The target is an FeS cluster biogenesis domain-containing protein from Paenibacillus.

Target sequence: MSVSIEVTPGAEEALRRKLDGPSGEAGYIKLIYDTDGCGCAVNGVPALWLVRERGSCDEELPNNASLPMLIDRHQTVFYEERMKLDSGAIAGSFVLSSPQQIYSTHVICSDRRTASEAFLEEE

Starting minibinder: GPEDTPEIRREFREYFREEPPEELFELFERLGSIEAFYDYFEREGNLRLFNLIWRKFLRWRAQ

Computed backbone of the complex, before any changes:
């Protein structure tokens, strides 16, 4: 059972703009289910992370836009098989849904391609 | 609610060890039964997620 995502033209344009942003590096758009902020294992927040490299548990997230999208194979349990990513009400935000539910109306895409290097810098 | 026999509980534990995130496995182990796991999702207001996981488990089980 695999998952896939339909990316609307507006969401595609926004994501490609972020990929081409100041970091300028090639990368991936990773869909994650972030439980760090909720304090429980079952109520997470969907998010998009720009990452430099594919992790060992990351699988291709099939999509109609030929975007370099990833998902952790262990996190597919959080989503229905067919998803949709649309541009959100506020610039830089997105709506993630399936035919069965809306997962979030304010998904944020964070550029993590440079954040790891910041943590590795010597003090 | 979902069927919670010793056989199904053992299979569900095996599924969680190999497929869902470690955090869900640890939660299931702490609660000790499928009924308690279901009740936790219900109290947390995310029974839709439990039902999605359950459907995926049943497909895994049927293979």

Every structure here is a prediction, and every binding outcome is inferred from those structures rather than measured.

## Variant 1: positions 20, 55 and 56

Changing the binder's proline 20 to valine, arginine 55 to histidine and lysine 56 to isoleucine is predicted to make it bind far more weakly than the parent sequence. Originally, Pro20 rests on target Val77, Arg55 forms a salt bridge with target Glu81, and Lys56 hydrogen bonds to the target backbone at Thr76 and Tyr79. The variant has no reliable pose. Isoleucine's side chain cannot hydrogen bond and histidine is mostly neutral, so lost polar contacts are a plausible cause.

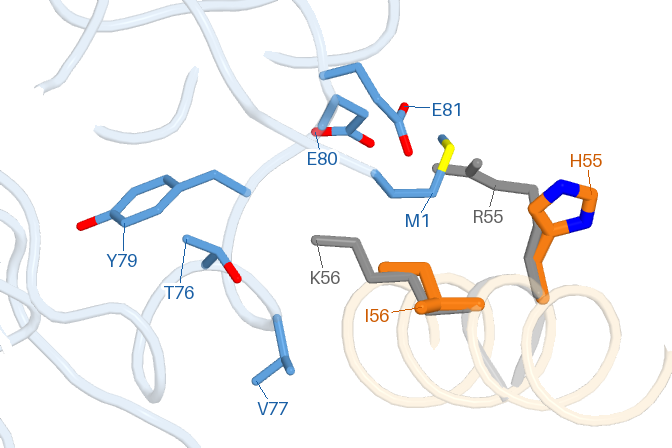
Lysine 56 to isoleucine and arginine 55 to histidine, overlaid on the parent pose, with old side chains gray, new ones orange and target residues, including Thr76, Tyr79 and Glu81, blue. Only one of the repeated predictions is pictured each time, with dashes for its possible hydrogen bonds; the description keeps to bonds found in a majority of the models.

## Variant 2: positions 55, 56 and 59

Arginine 55 to tyrosine, lysine 56 to isoleucine and arginine 59 to isoleucine together underperform badly in silico. Both binder arginines pair with target Glu81 in the parent sequence. Removing them along with the lysine probably leaves that carboxylate and the nearby backbone without partners, and no dependable complex emerges.

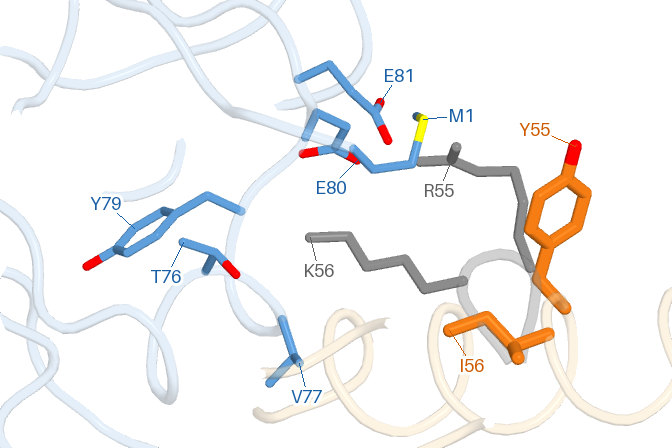
Lysine 56 to isoleucine and arginine 55 to tyrosine, overlaid on the parent pose beside target Tyr79 and Glu81.

## Variant 3: positions 44 and 59

With glutamate 44 to lysine and arginine 59 to glutamate, the design is much less likely to bind, by the model. Binder Glu44 originally lies against target Val42 and makes a backbone hydrogen bond to target Asn43, while Arg59 contacts target Met1 and Glu81. Either charge reversal could be responsible, and the new pose is too uncertain to tell.

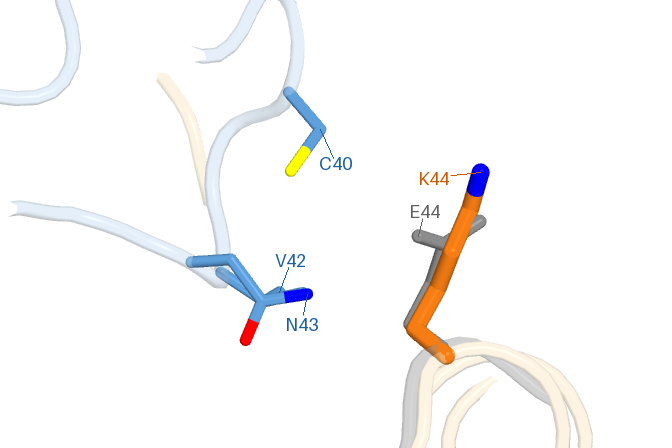
Glutamate 44 to lysine, overlaid on the parent pose near target Val42 and Asn43.

## Variant 4: positions 44 and 48

The pairing of glutamate 44 to histidine with arginine 48 to glycine is computed to be strongly unfavorable. The binder no longer docks convincingly. Glycine removes the side chain that lies against target Gln101 and may loosen the binder's fourth helix, though the histidine could contribute too.

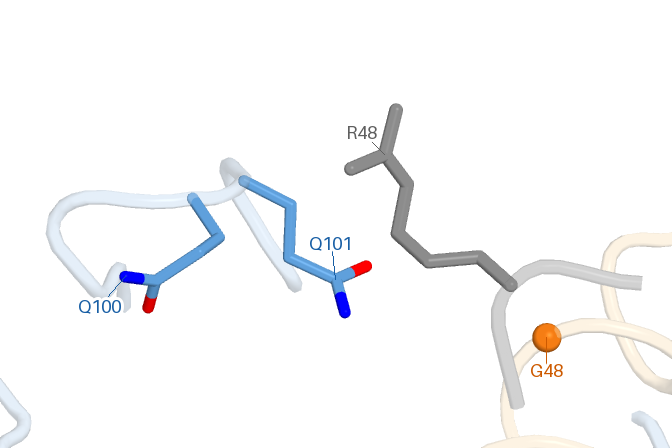
Arginine 48 to glycine, overlaid on the parent pose by target Gln100 and Gln101.

## Variant 5: positions 28, 44 and 59

This variant combines phenylalanine 28 to methionine, glutamate 44 to lysine and arginine 59 to glutamate, and is predicted to bind far more weakly. Binder Phe28 has no consistent target contact, and replacing it does not rescue the charge reversals of variant 3. The placement remains uncertain.

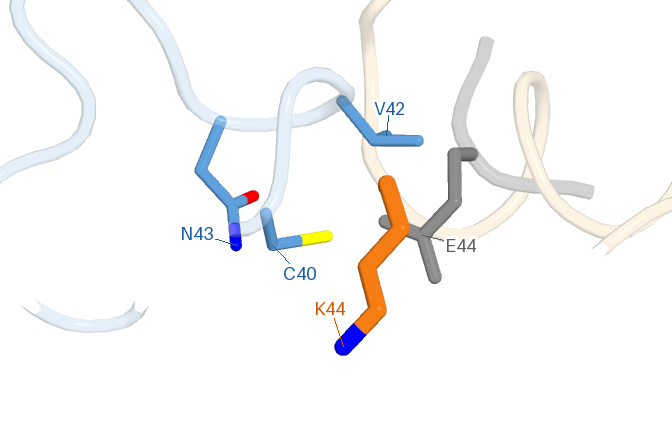
Glutamate 44 to lysine, with target Cys40, Val42 and Asn43.

## Variant 6: positions 19, 55 and 56

Glutamate 19 to arginine, arginine 55 to phenylalanine and lysine 56 to leucine make binding much less likely, by the model. No clear pose survives. The hydrophobic replacements cannot reproduce the salt bridge to target Glu81 or the bonds to the target backbone, but the charge reversal near target His74 may also matter.

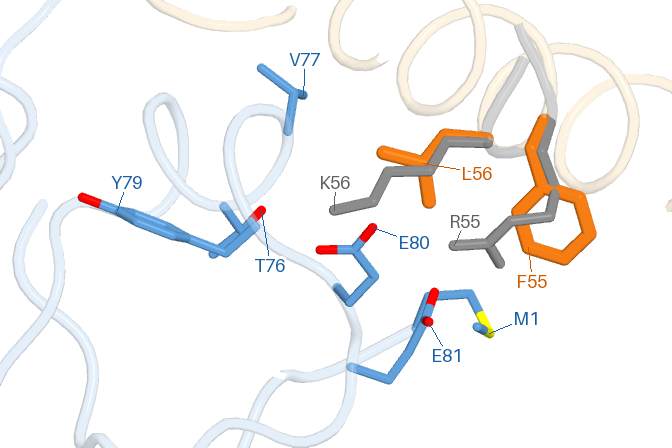
Lysine 56 to leucine and arginine 55 to phenylalanine, overlaid on the parent pose beside target Tyr79 and Glu81.

## Variant 7: position 19

On its own, glutamate 19 to lysine underperforms by a wide margin in silico. Binder Glu19 only grazes target His74, yet the variant cannot be placed reliably. Direct contacts do not explain so large a loss.

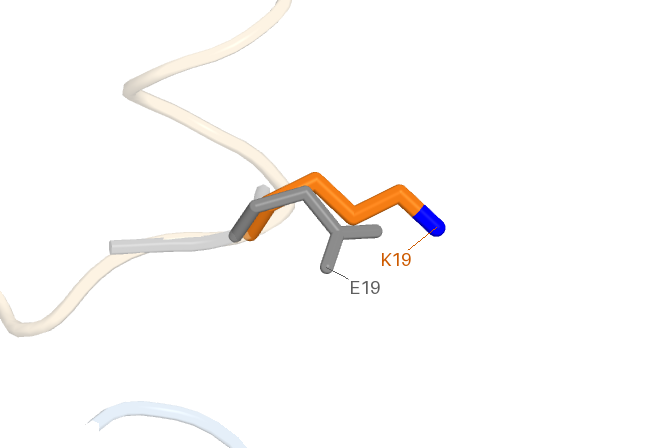
Glutamate 19 to lysine, overlaid on the parent pose, with no target residue close enough to draw.

## Variant 8: position 44

With glutamate 44 to methionine, the binder is predicted to bind more tightly, and this becomes the parent sequence. Met44 keeps the contact with target Val42 and the backbone hydrogen bond to Asn43, and also reaches target Cys40. A flexible, nonpolar side chain plausibly suits the cysteine and valine better than a carboxylate does. Elsewhere, binder Glu19 gains a backbone hydrogen bond to target His74.

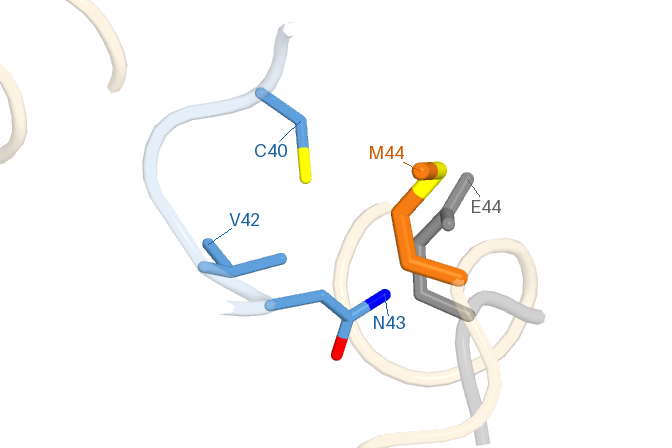
Glutamate 44 to methionine, with target Cys40, Val42 and Asn43.

## Variant 9: positions 15 and 56

Together, tyrosine 15 to lysine and lysine 56 to tryptophan are computed to be highly unfavorable. Binder Tyr15 merely brushes target Val77, whereas Lys56 lies against it and bonds to the neighboring backbone. A bulky indole is probably a poor substitute for that slender amine, but without a trustworthy pose or separate edits, the blame cannot be assigned.

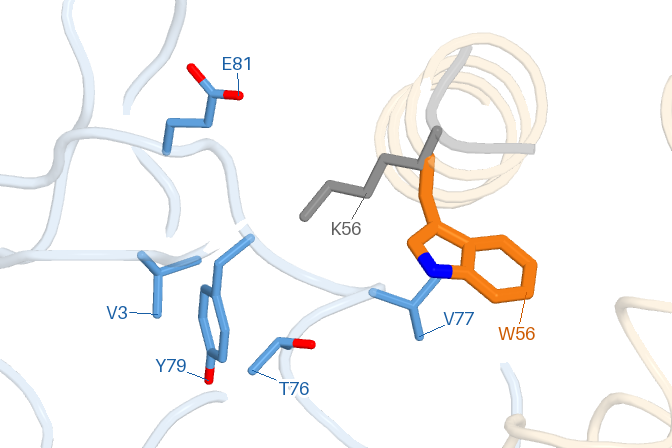
Lysine 56 to tryptophan, with target Thr76, Val77 and Tyr79.

## Variant 10: position 23

Glutamate 23 to arginine leaves the design far less likely to bind, by the model. Binder Glu23 has only a marginal contact with target Ala41, which hardly accounts for the loss of a defined pose. As in variant 7, an acidic residue at the rim turns basic, so longer-range electrostatics may be involved.

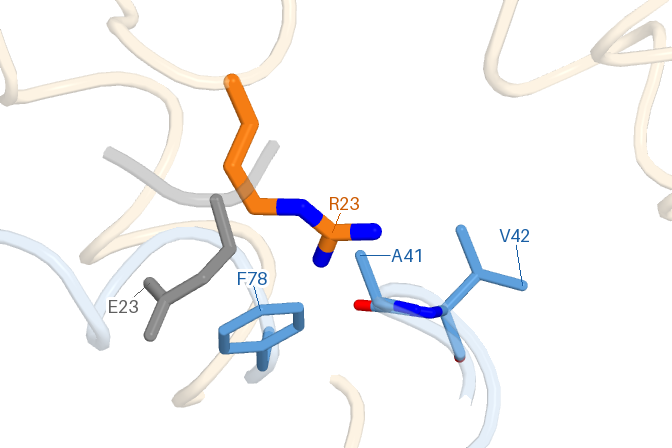
Glutamate 23 to arginine, overlaid on the parent pose near target Ala41, Val42 and Phe78.

## Variant 11: positions 11, 20 and 54

Combining glutamate 11 to aspartate, proline 20 to alanine and tryptophan 54 to tyrosine greatly outperforms the parent sequence in silico, and all three edits carry forward. Binder positions 11 and 54 have no consistent target contact before or after. Position 20 trades its packing against target Val77 for a light touch on His74. Binder Lys56 gains a salt bridge with target Glu81, while Glu19 loses its bond to target His74. A subtle adjustment of the binder's loop or helices might explain the gain, but no single edit can be credited.

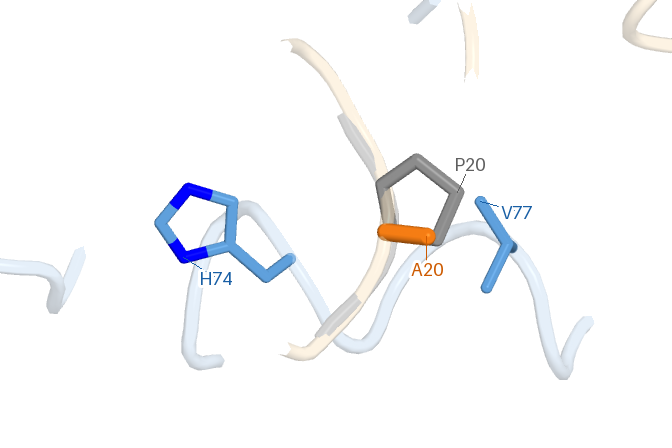
Proline 20 to alanine, with target His74 and Val77.

## Variant 12: position 15

Tyrosine 15 to phenylalanine is computed to be roughly neutral and is not kept. The binder's ring still skims target Val77 and now also Met1, which suggests that the hydroxyl contributes little.

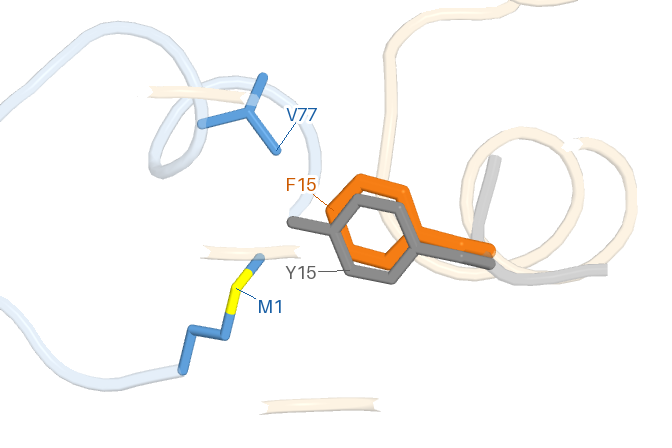
Tyrosine 15 to phenylalanine, with target Met1 and Val77.

## Variant 13: positions 15 and 16

When tyrosine 15 to phenylalanine comes with phenylalanine 16 to leucine, the variant is predicted to bind more tightly and becomes the parent sequence. Binder position 15 still only grazes target Val77, and neither side chain at 16 steadily touches the target. Since Phe15 alone is neutral, the gain appears to need Leu16. It may act through the binder's internal packing, as no new contact explains it.

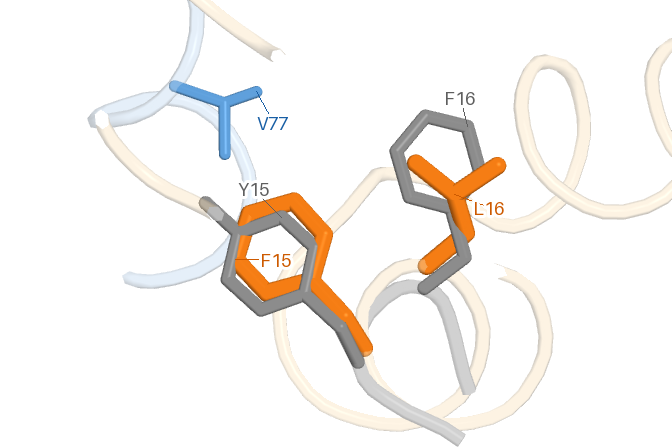
Tyrosine 15 to phenylalanine and phenylalanine 16 to leucine, with target Val77.

## Variant 14: positions 20, 24 and 48

Alanine 20 to leucine, leucine 24 to phenylalanine and arginine 48 to glutamine underperform severely in silico. Locally, things look reasonable: Leu20 meets target Val77, Phe24 extends from target Phe78 to Ala41 and Val42, and Gln48 makes a backbone hydrogen bond to target Gln101, though without arginine's packing.

However, the binder shifts. Its Pro21, Glu23 and Leu27 gain contacts along target residues 40 to 42, but Pro21 leaves target His74, and Met44 loses target Val42 and Asn43. The added bulk may push the binder out of its better fit.

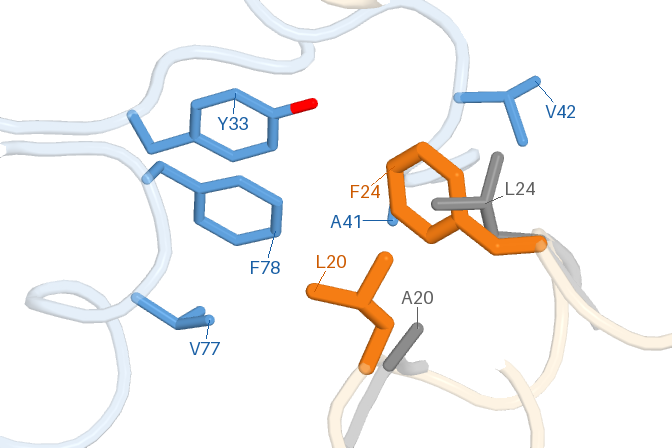
Leucine 24 to phenylalanine and alanine 20 to leucine near target Val42, Val77 and Phe78, with the old binder overlaid on the new pose.

## Variant 15: position 56

After the single edit lysine 56 to threonine, the design is predicted to bind far more weakly. Binder Lys56 touches target Met1 and Val77, bonds to the backbone of Thr76 and Tyr79, and pairs with Glu81. Threonine is uncharged and probably too short to reach these partners, and no reliable pose remains. This isolates a position that earlier variants change only in combination.

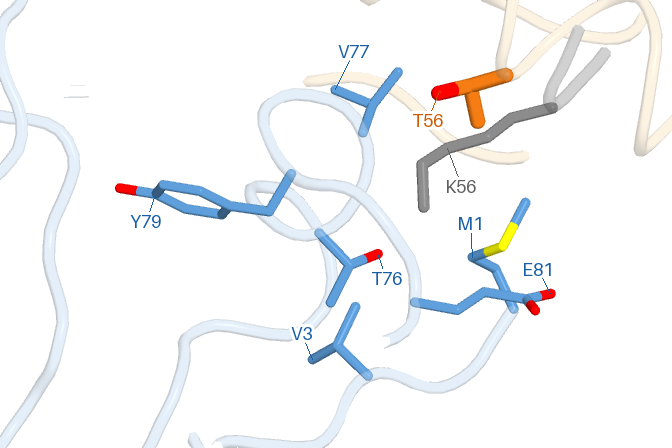
Lysine 56 to threonine, with target Thr76, Val77, Tyr79 and Glu81.

## Variant 16: positions 44 and 59

With methionine 44 to glutamate and arginine 59 to glutamate, binding is about as likely as before, by the model, so the parent sequence stays. Glu44 gives up target Cys40 but retains Val42 and Asn43, and Glu59 puts a like charge near target Glu81. These contacts do not explain the tolerance. The result hints that Lys44 is the larger problem in variants 3 and 5, although their parent sequence differs.

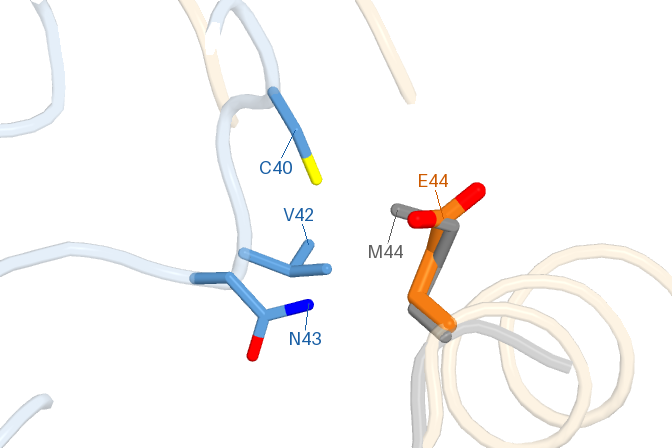
Methionine 44 to glutamate, with target Cys40, Val42 and Asn43.

## Variant 17: positions 41 and 52

Changing phenylalanine 41 to tryptophan and leucine 52 to histidine is computed to be very unfavorable. In the parent sequence, Phe41 presses on target Val42, and Leu52 sits against target Phe78, Tyr79 and Glu80. The variant finds no convincing placement, perhaps because tryptophan crowds the first site, histidine is too polar for the second, or both.

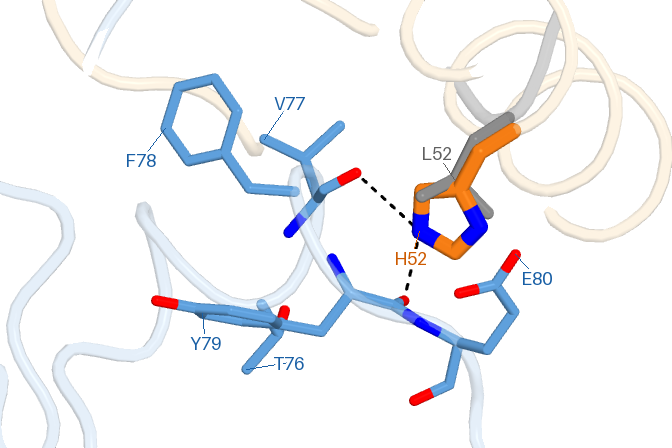
Leucine 52 to histidine, with target Phe78, Tyr79 and Glu80.

## Variant 18: positions 48 and 59

Arginine 48 to histidine plus arginine 59 to histidine performs on a par with the parent sequence in silico and is not adopted. His48 still lies against target Gln101 and His59 against target Met1. The hydrogen bond to Gln101 and position 59's salt bridge to target Glu81 disappear, so both seem dispensable here.

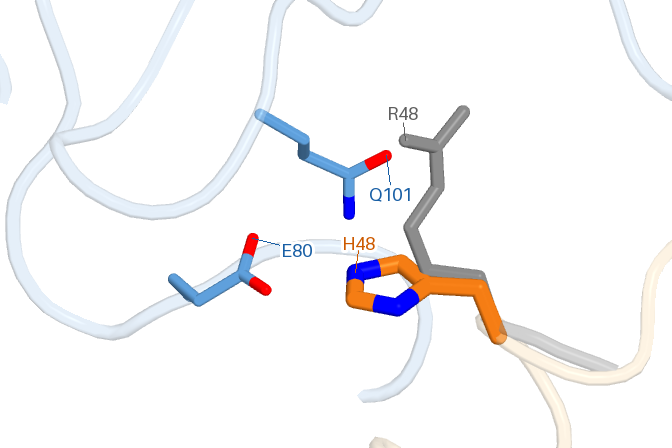
Arginine 48 to histidine, with target Glu80 and Gln101.

## What the predictions favor

The best design overall is variant 13: GPEDTPEIRRDFREFLREEAPEELFELFERLGSIEAFYDYFERMGNLRLFNLIYRKFLRWRAQ

It carries Asp11, Phe15, Leu16, Ala20, Met44 and Tyr54, has a confidently modelled interface, and is predicted to bind far more tightly than the start.

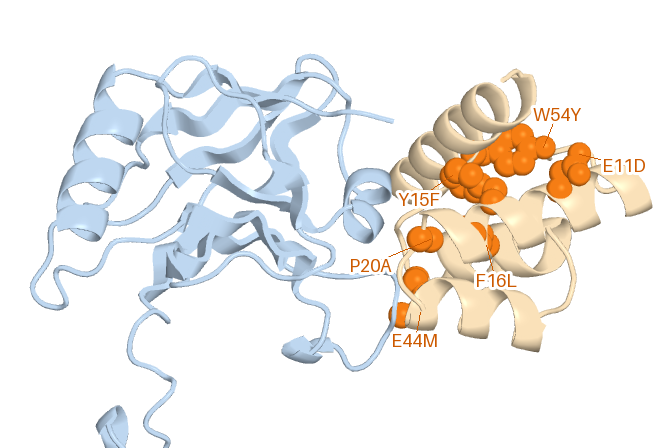
The final complex, with the target pale blue, the binder pale orange and side chains that differ from the start as orange spheres.

The predictions favor a binder that covers target Val42 and Phe78 with well-fitted hydrophobic side chains. Binder Tyr40, Phe41, Met44 and Leu49 surround the valine, while Pro21, Leu24, Leu49 and Leu52 cover the phenylalanine. Methionine at 44 adds target Cys40, although glutamate is tolerated there. Alongside, binder Asn46, which is never varied, hydrogen bonds to target Val42 and Asn43.

The clearest polar preference is lysine at binder position 56, long enough to reach the target backbone at Thr76 and Tyr79 and charged to pair with Glu81. Binder Arg55 shares that carboxylate but is never tested alone. Positions 48 and 59 are more forgiving, and both accept histidine.

The model disfavors replacing binder Lys56, making Glu19 or Glu23 basic, and the combinations that add bulk or polarity to the hydrophobic contacts. Its largest gain comes from modest edits at the rim and away from the interface, with the central side chains left in place.